Biochemist: What surface does this nanobody cover on its target, a tyrosine specific protein phosphatases domain-containing protein from Nocardiopsis?

Target: MRWGAGEVGIVTVVTNDGFLLPSAPNFRDLGGHRTKEGRTVRDGLLYRSDALHTLTEQERTTYDGFGIRQLIDLRSSHERDRLPDLIPDGAEYTAIGVQRTESAGANFIDLFGDPEQARIAFGDGAAEKYMYEVYRGLVTDTEALDGYRDLVERAAKGPTSLVFHCSAGKDRTGWGAAVLLTILGVDREVVVADYVVSNDRQEATDHWMRLLSQESGLPWEDIQPMTRVKPDYLNSAFALVDQEYGSFDAYVAGGLKLTGATIESLKARMLA

Starting nanobody: EVQLVESGGGLVQAGGSLRLSCVASGIDYSNYYMAWYRQPPGNERDWVATIVRKRTDYADSVKGRFTVSRDNAKNTLYLQMNSLEPEDTATYYCWDYLDRIWGQGTLVTVSS

A model of the two together, with the target as the first chain:
């Protein structure tokens, strides 16, 4: 009943008036996906988003109306301090960093003021190589293992509905969503299809980044790997999970150190 | 904390001009990657103009009439609006692409 009660939860919202929160265009419900066993992820329980630090007054009313009880912020302390989240009415806020402190994140835009530095940083596949390194860290770094464990535990045991997010909502959040949906039994092809939805939420980013490409003289193809998600990025994380742990289930048990009881609690809560 | 504050709105007759300002605080570099949007009464926010470093781009409805510029020393973005029409009546907002934040808005009313 709430969002998308019935079939595909939020798919209907995509059709007409655009996004649930236009200022946070990657905000969406993860409900509605079918599992291999024929169950369905419930609507209104798991949301993902880009950063939630600014909303219009109308959007704030919509946001508070979702009934979200947990706001989980996957951003670094630097990102959080610069751009504090708007906490939904009645929600608990939790900061769960999933990356080491970034050294160059805020400064990469300054590189576009110097065409030679931009070519070094992003040209000849450097941007894409950087993105693969990001996904490697989301699988292997201690901060990521601890943080994604905490995300799953809070989804399983905390107040029922939650939103989790990072800055753009595509990578740190994308892996979190992929982990949750895979644990719930959603087929890999559907998990990847949900992941790439983030690319449909990039109209404003595409606009200004194309102008930046024209200004810097760096071809769009060199910049695009940083602004988009690609199935190859997500699949490289899954492949690394298989390489390091032998299977996704072994990653959940040994890497994330989640118990069978927690996994069963999550499934009981999230599946209809 | 990053903040954007717009000013310069008001009541103007059709054919008139106004200059809007957007002052950024808490950051030094946001003036390079910014936009103006406007929200007509009862409508959603519409894109008006973008500035990315030295490049500008404009919505078709304002090309030739509006000019975006910046003063980096003052950390301020400007929107010069000429040949105003009643259809330009809206609350005008600045937007920072890097930090993805809205300003508070400034109301422009163009009377016929």

Structural biologist: It covers a largely hydrophobic helical patch formed by the target's I109, W208, L211 and L212, flanked by H207 and E215, and a more polar area around S23, D50, H53 and R82. Numbering is sequential along each chain, not an antibody scheme. All structures, and all verdicts on whether binding rises, falls or holds, are computed rather than measured.

Biochemist: The starting design is our template. Its CDR2 arginine at 55 rests against target Q214 and E215. With R to Q at position 55, does predicted binding go down?

Structural biologist: No, it stays level, so the template stands. Glutamine lies against target L211 and E215, suggesting that a positive charge is dispensable here.

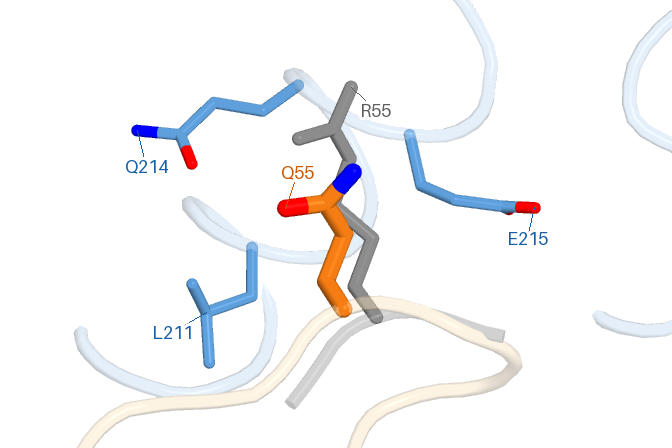
R to Q at position 55 beside target L211, Q214 and E215, with the old side chain gray, the new one orange and target residues blue. The close-ups each come from a single predicted structure, whose polar contacts are dashed; the discussion ignores those that don't recur across predictions.

Biochemist: In CDR3, Y97 packs against target W208. Is binding modelled as better with Y to L at position 97?

Structural biologist: Yes, better, and this becomes the template. Leucine still meets W208, and perhaps fits it more comfortably than a rigid ring. Binder D57 replaces T50 as the hydrogen-bond partner of target H207, and binder R100 gains a bond to the target's S23 backbone.

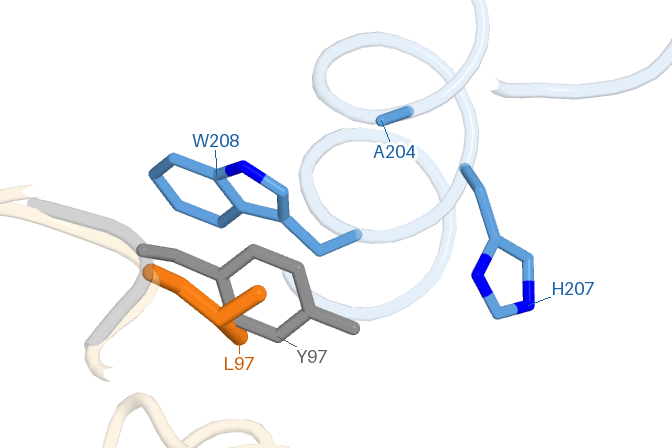
Y to L at position 97, with target A204, H207 and W208.

Biochemist: In CDR1, D28 has no lasting contact with the target. Would the predictions prefer D to T at position 28?

Structural biologist: No, neither binds better, and the template stays. Threonine only grazes target R82, probably too lightly to matter.

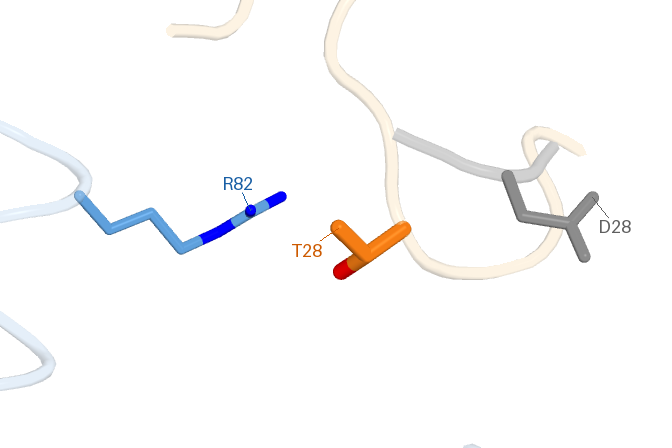
D to T at position 28 near target R82, with the old binder laid onto the new pose.

Biochemist: In CDR2, K54 just brushes target E215. Is K to R at position 54 expected to bind more tightly?

Structural biologist: No, just as tightly, so it is not kept. Arginine offers the same charge and the same glancing contact. Binder R100 loses its bond to target S23 without evident cost.

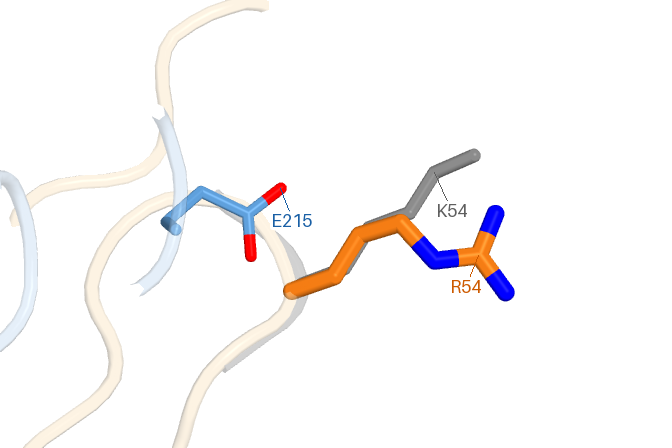
K to R at position 54, with target E215.

Biochemist: Next come R to S at position 53, K to E at 54, D to Q at 99 and R to V at 100. Binder R53, D99 and R100 form salt bridges with target E215, R82 and D50 respectively, and K54 brushes E215. Does this variant gain or lose predicted affinity?

Structural biologist: It loses a great deal and is dropped. No reliable pose emerges. Removing complementary charges while putting an acid near target E215 is a plausible cause, but no single change can be blamed.

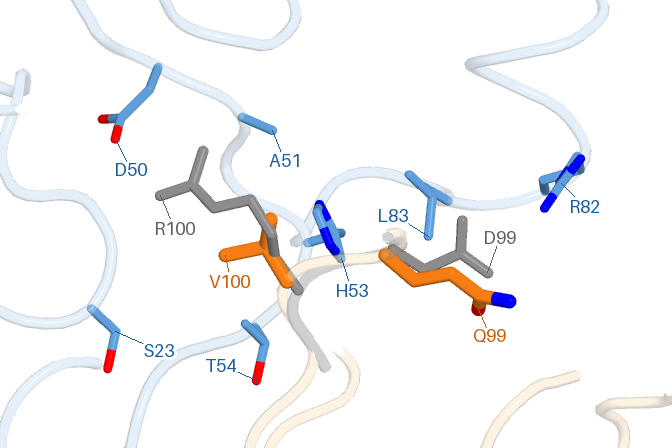
R to V at position 100 and D to Q at 99, with target S23, D50, H53, R82 and L83.

Biochemist: Now Y to S at position 33, R to P at 53, K to E at 54 and R to D at 55. In CDR1, Y33 lies against target I109, W208 and L212, while the CDR2 residues gather around target E215. Is the modelled association less stable?

Structural biologist: Yes, far less, leaving no trustworthy pose, so the template stays. Lost aromatic packing, a proline constraining the loop and acids facing E215 could each contribute.

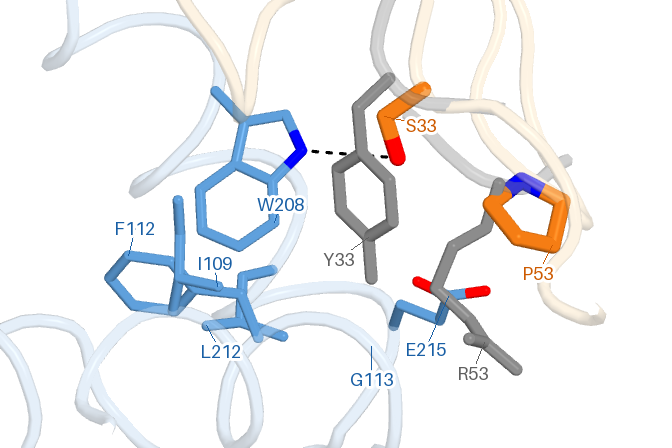
Y to S at position 33 and R to P at 53, with target I109, W208, L212 and E215.

Biochemist: In the template, R55 touches target L211, Q214 and E215. With R to V at position 55, does computed binding go down?

Structural biologist: No, it goes up, giving a new template. Valine touches the same residues. Since glutamine brings no gain, the benefit may come from a compact, nonpolar side chain beside target L211.

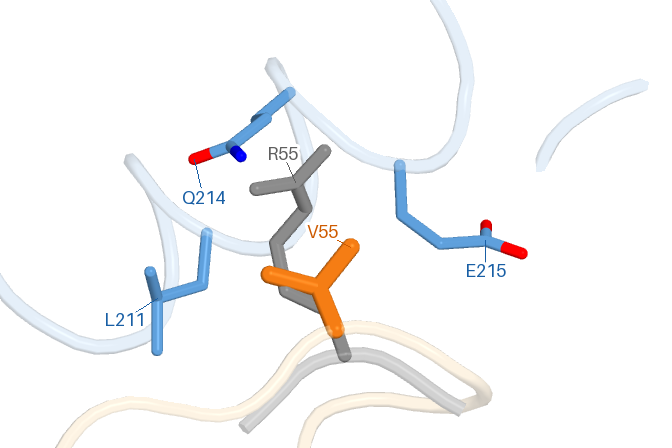
R to V at position 55, with target L211, Q214 and E215.

Biochemist: Consider D to T at position 28, N to V at 31, K to R at 54 and L to V at 98. Binder D28 and N31 make no steady contact, K54 skims target E215, and L98 meets target I109 and W208. Is predicted binding better?

Structural biologist: Yes, better, and all four changes enter the template. T28 and the binder's G26 backbone hydrogen-bond to target R82, while binder Y29 engages target I109 and the D110 backbone. R54 forms a salt bridge with target E215, V98 keeps target W208, and V31 still has no steady contact. Closer seating of CDR1 may explain the gain, but no change earns individual credit; those at 28 and 54 are each neutral alone on an earlier template.

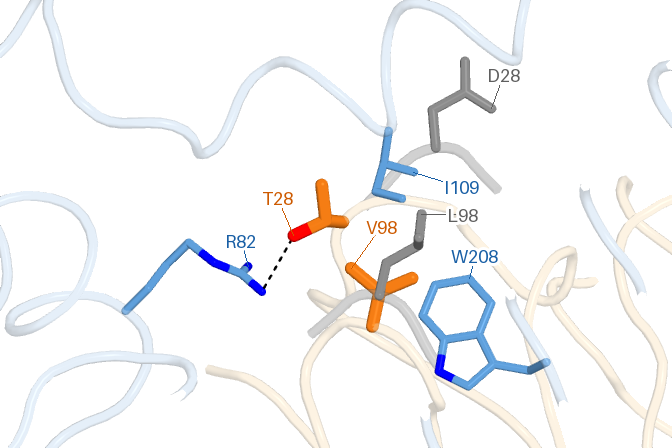
L to V at position 98 and D to T at 28, with target R82, I109 and W208.

Biochemist: Binder Y33 now sits against target I109 and W208. Would Y to W at position 33 be preferred in the predictions?

Structural biologist: No, the template is far better and stays. Tryptophan also reaches target L212, but binder G26 and Y29 lose their hydrogen bonds to target R82 and D110. The larger ring probably unseats CDR1.

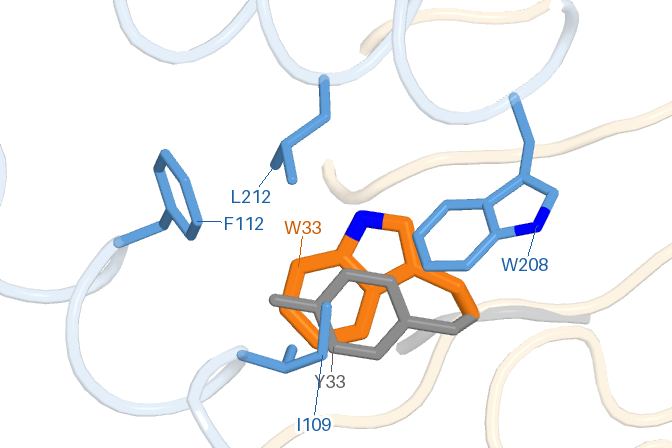
Y to W at position 33, with target I109, F112, W208 and L212.

Biochemist: Binder L97 leans on target W208. Is L to P at position 97 modelled to bind more tightly?

Structural biologist: No, less tightly, so leucine stays. Proline still touches W208, but binder Y33 loses that contact and R54 no longer packs against target E215. Proline may reshape CDR3, and a new salt bridge from binder R45 to target E59 does not compensate.

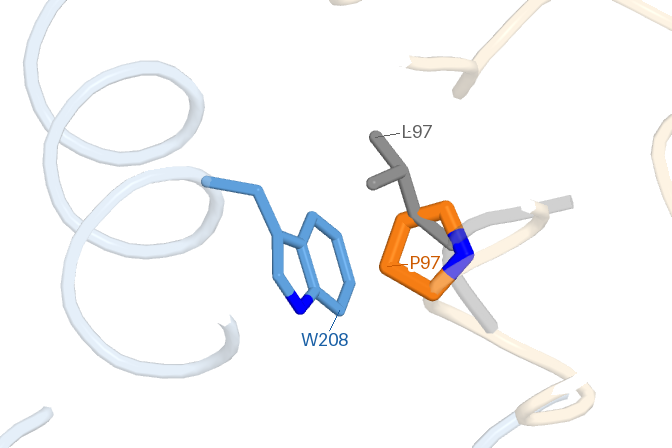
L to P at position 97, with target W208.

Biochemist: In CDR2, D57 hydrogen-bonds to target H207 and touches L211. Does D to W at position 57 gain or lose computed affinity?

Structural biologist: It loses heavily and is set aside. The pose is too uncertain to assign contacts. Tryptophan cannot accept a hydrogen bond as aspartate does, and is probably too bulky here.

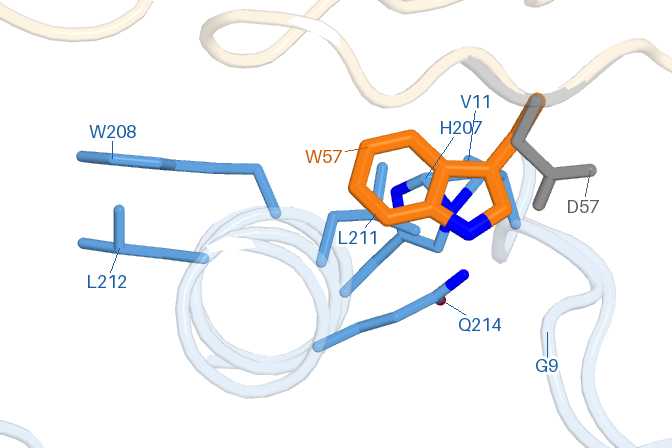
D to W at position 57 near target H207, W208 and L211, with the variant laid onto the earlier design's pose.

Biochemist: Take I to E at position 27, T to S at 50, R to H at 54 and I to Y at 101. Binder I27 grazes target R82, T50 touches L211, R54 pairs with E215 and I101 rests on L83. Is the predicted association less stable?

Structural biologist: Yes, less stable, so none is kept. E27 forms a salt bridge with target R82, but binder G26 and T28 lose their bonds to it. S50 only skims target H207 and L211, H54 hydrogen-bonds to E215 in place of the salt bridge, and Y101 lies against target H53 and T54. The losses apparently outweigh the gains, though the culprit is unclear.

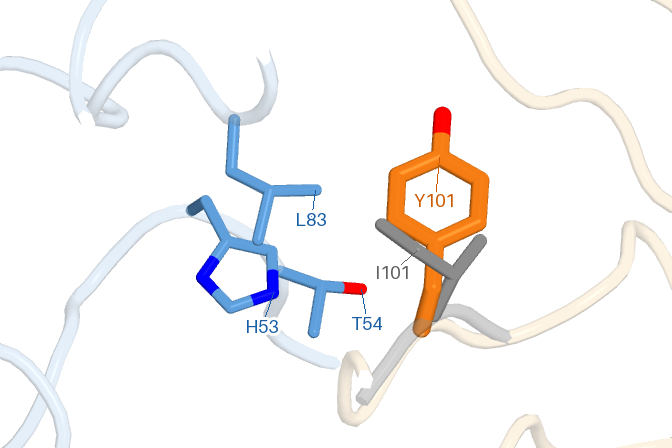
I to Y at position 101, with target H53, T54 and L83.

Biochemist: Binder T28 hydrogen-bonds to target R82. With T to E at position 28, does expected binding go down?

Structural biologist: No, it stays level, and threonine remains. Glutamate forms a salt bridge with R82 but also nears the acidic target D110, whose backbone bond with binder Y29 disappears. These effects may cancel.

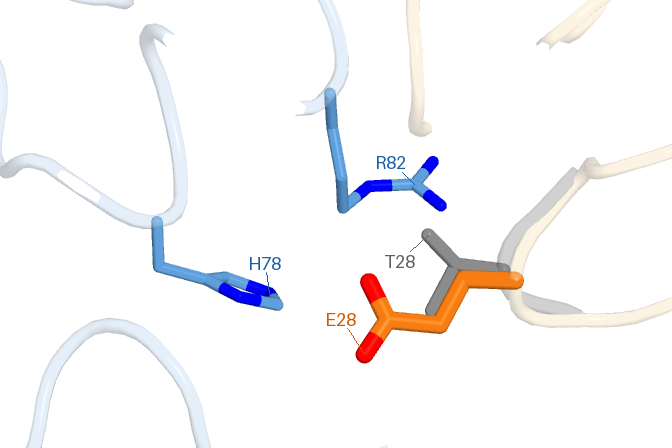
T to E at position 28, with target H78 and R82.

Biochemist: And is modelled binding better with T to I at position 28, in place of that same R82 partner?

Structural biologist: No, about the same, so the template holds. Isoleucine hardly reaches target R82, suggesting that threonine's hydrogen bond contributes little.

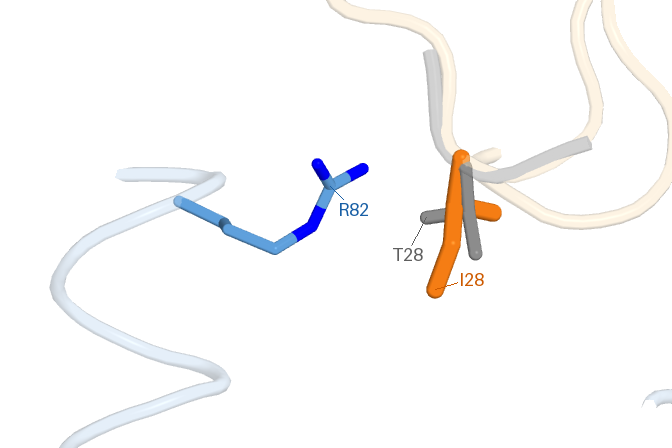
T to I at position 28, with target R82.

Biochemist: In CDR2, V52 nestles against target W208, L211 and L212. Would the predictions prefer V to T at position 52?

Structural biologist: No, the template binds better and stays. Threonine gives up that packing and hydrogen-bonds to target E215. The pose shifts, breaking the bonds from binder T28 and Y29 to target R82 and D110. Although similar in size to valine, threonine seems too polar for this patch.

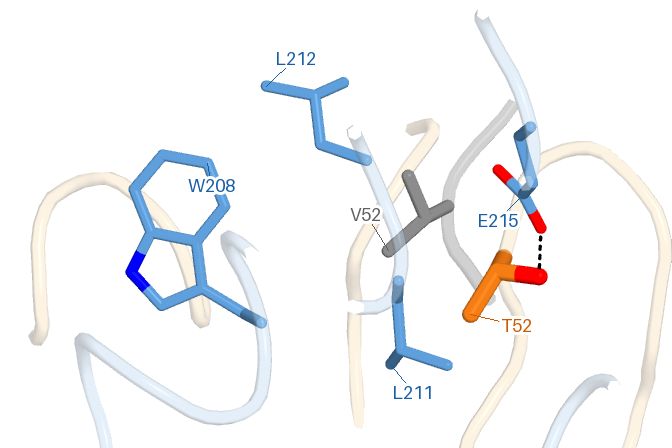
V to T at position 52, with target W208, L211, L212 and E215.

Biochemist: Returning to binder L97 and its contact with target W208, is L to G at position 97 predicted to bind more tightly?

Structural biologist: No, far less tightly, and it is dropped. Glycine offers W208 only a backbone hydrogen bond. The binder shifts, and CDR1 loses contacts with target R82, I109 and D110. Removing the side chain probably leaves a gap and loosens CDR3.

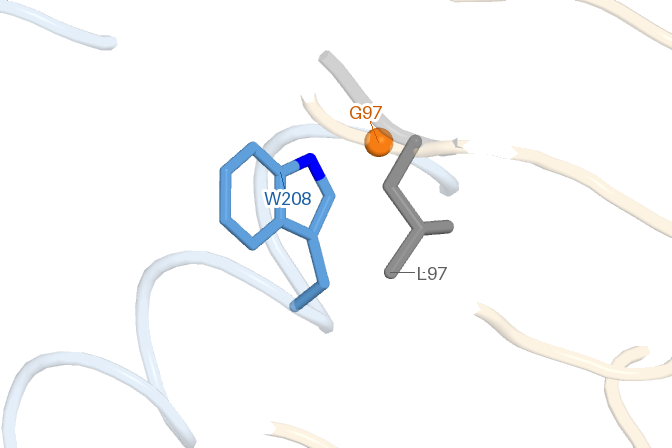
L to G at position 97, with target W208.

Biochemist: Which design is best overall?

Structural biologist: The current template, carrying T28, V31, R54, V55, L97 and V98. It is predicted to bind far better than the start, with a confidently modelled interface.

Best design: EVQLVESGGGLVQAGGSLRLSCVASGITYSVYYMAWYRQPPGNERDWVATIVRRVTDYADSVKGRFTVSRDNAKNTLYLQMNSLEPEDTATYYCWDLVDRIWGQGTLVTVSS

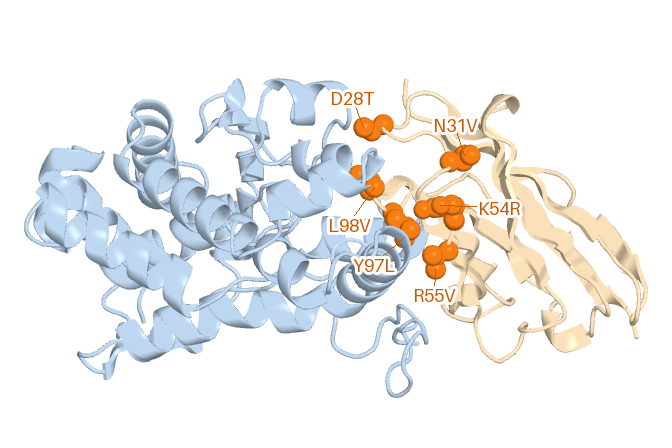
The whole final complex, with the target pale blue, the binder pale orange and side chains that differ from the start as orange spheres.

Biochemist: What does this target want from a binder?

Structural biologist: The predictions favor well-fitted, largely nonpolar cover for the target's W208, L211 and L212: tyrosine at binder position 33, valine at 52 and 55, and leucine at 97. Around that, they favor a small hydrogen-bond acceptor, binder D57, for target H207. They also appear to favor complementary charges, with binder R53 and R54 facing target E215, D99 facing R82 and R100 facing D50, although these are removed only alongside other changes. Binder position 28 is tolerant. The predictions argue against tryptophan at 33 or 57, polar threonine at 52, proline or glycine at 97 and, less certainly, acids facing target E215.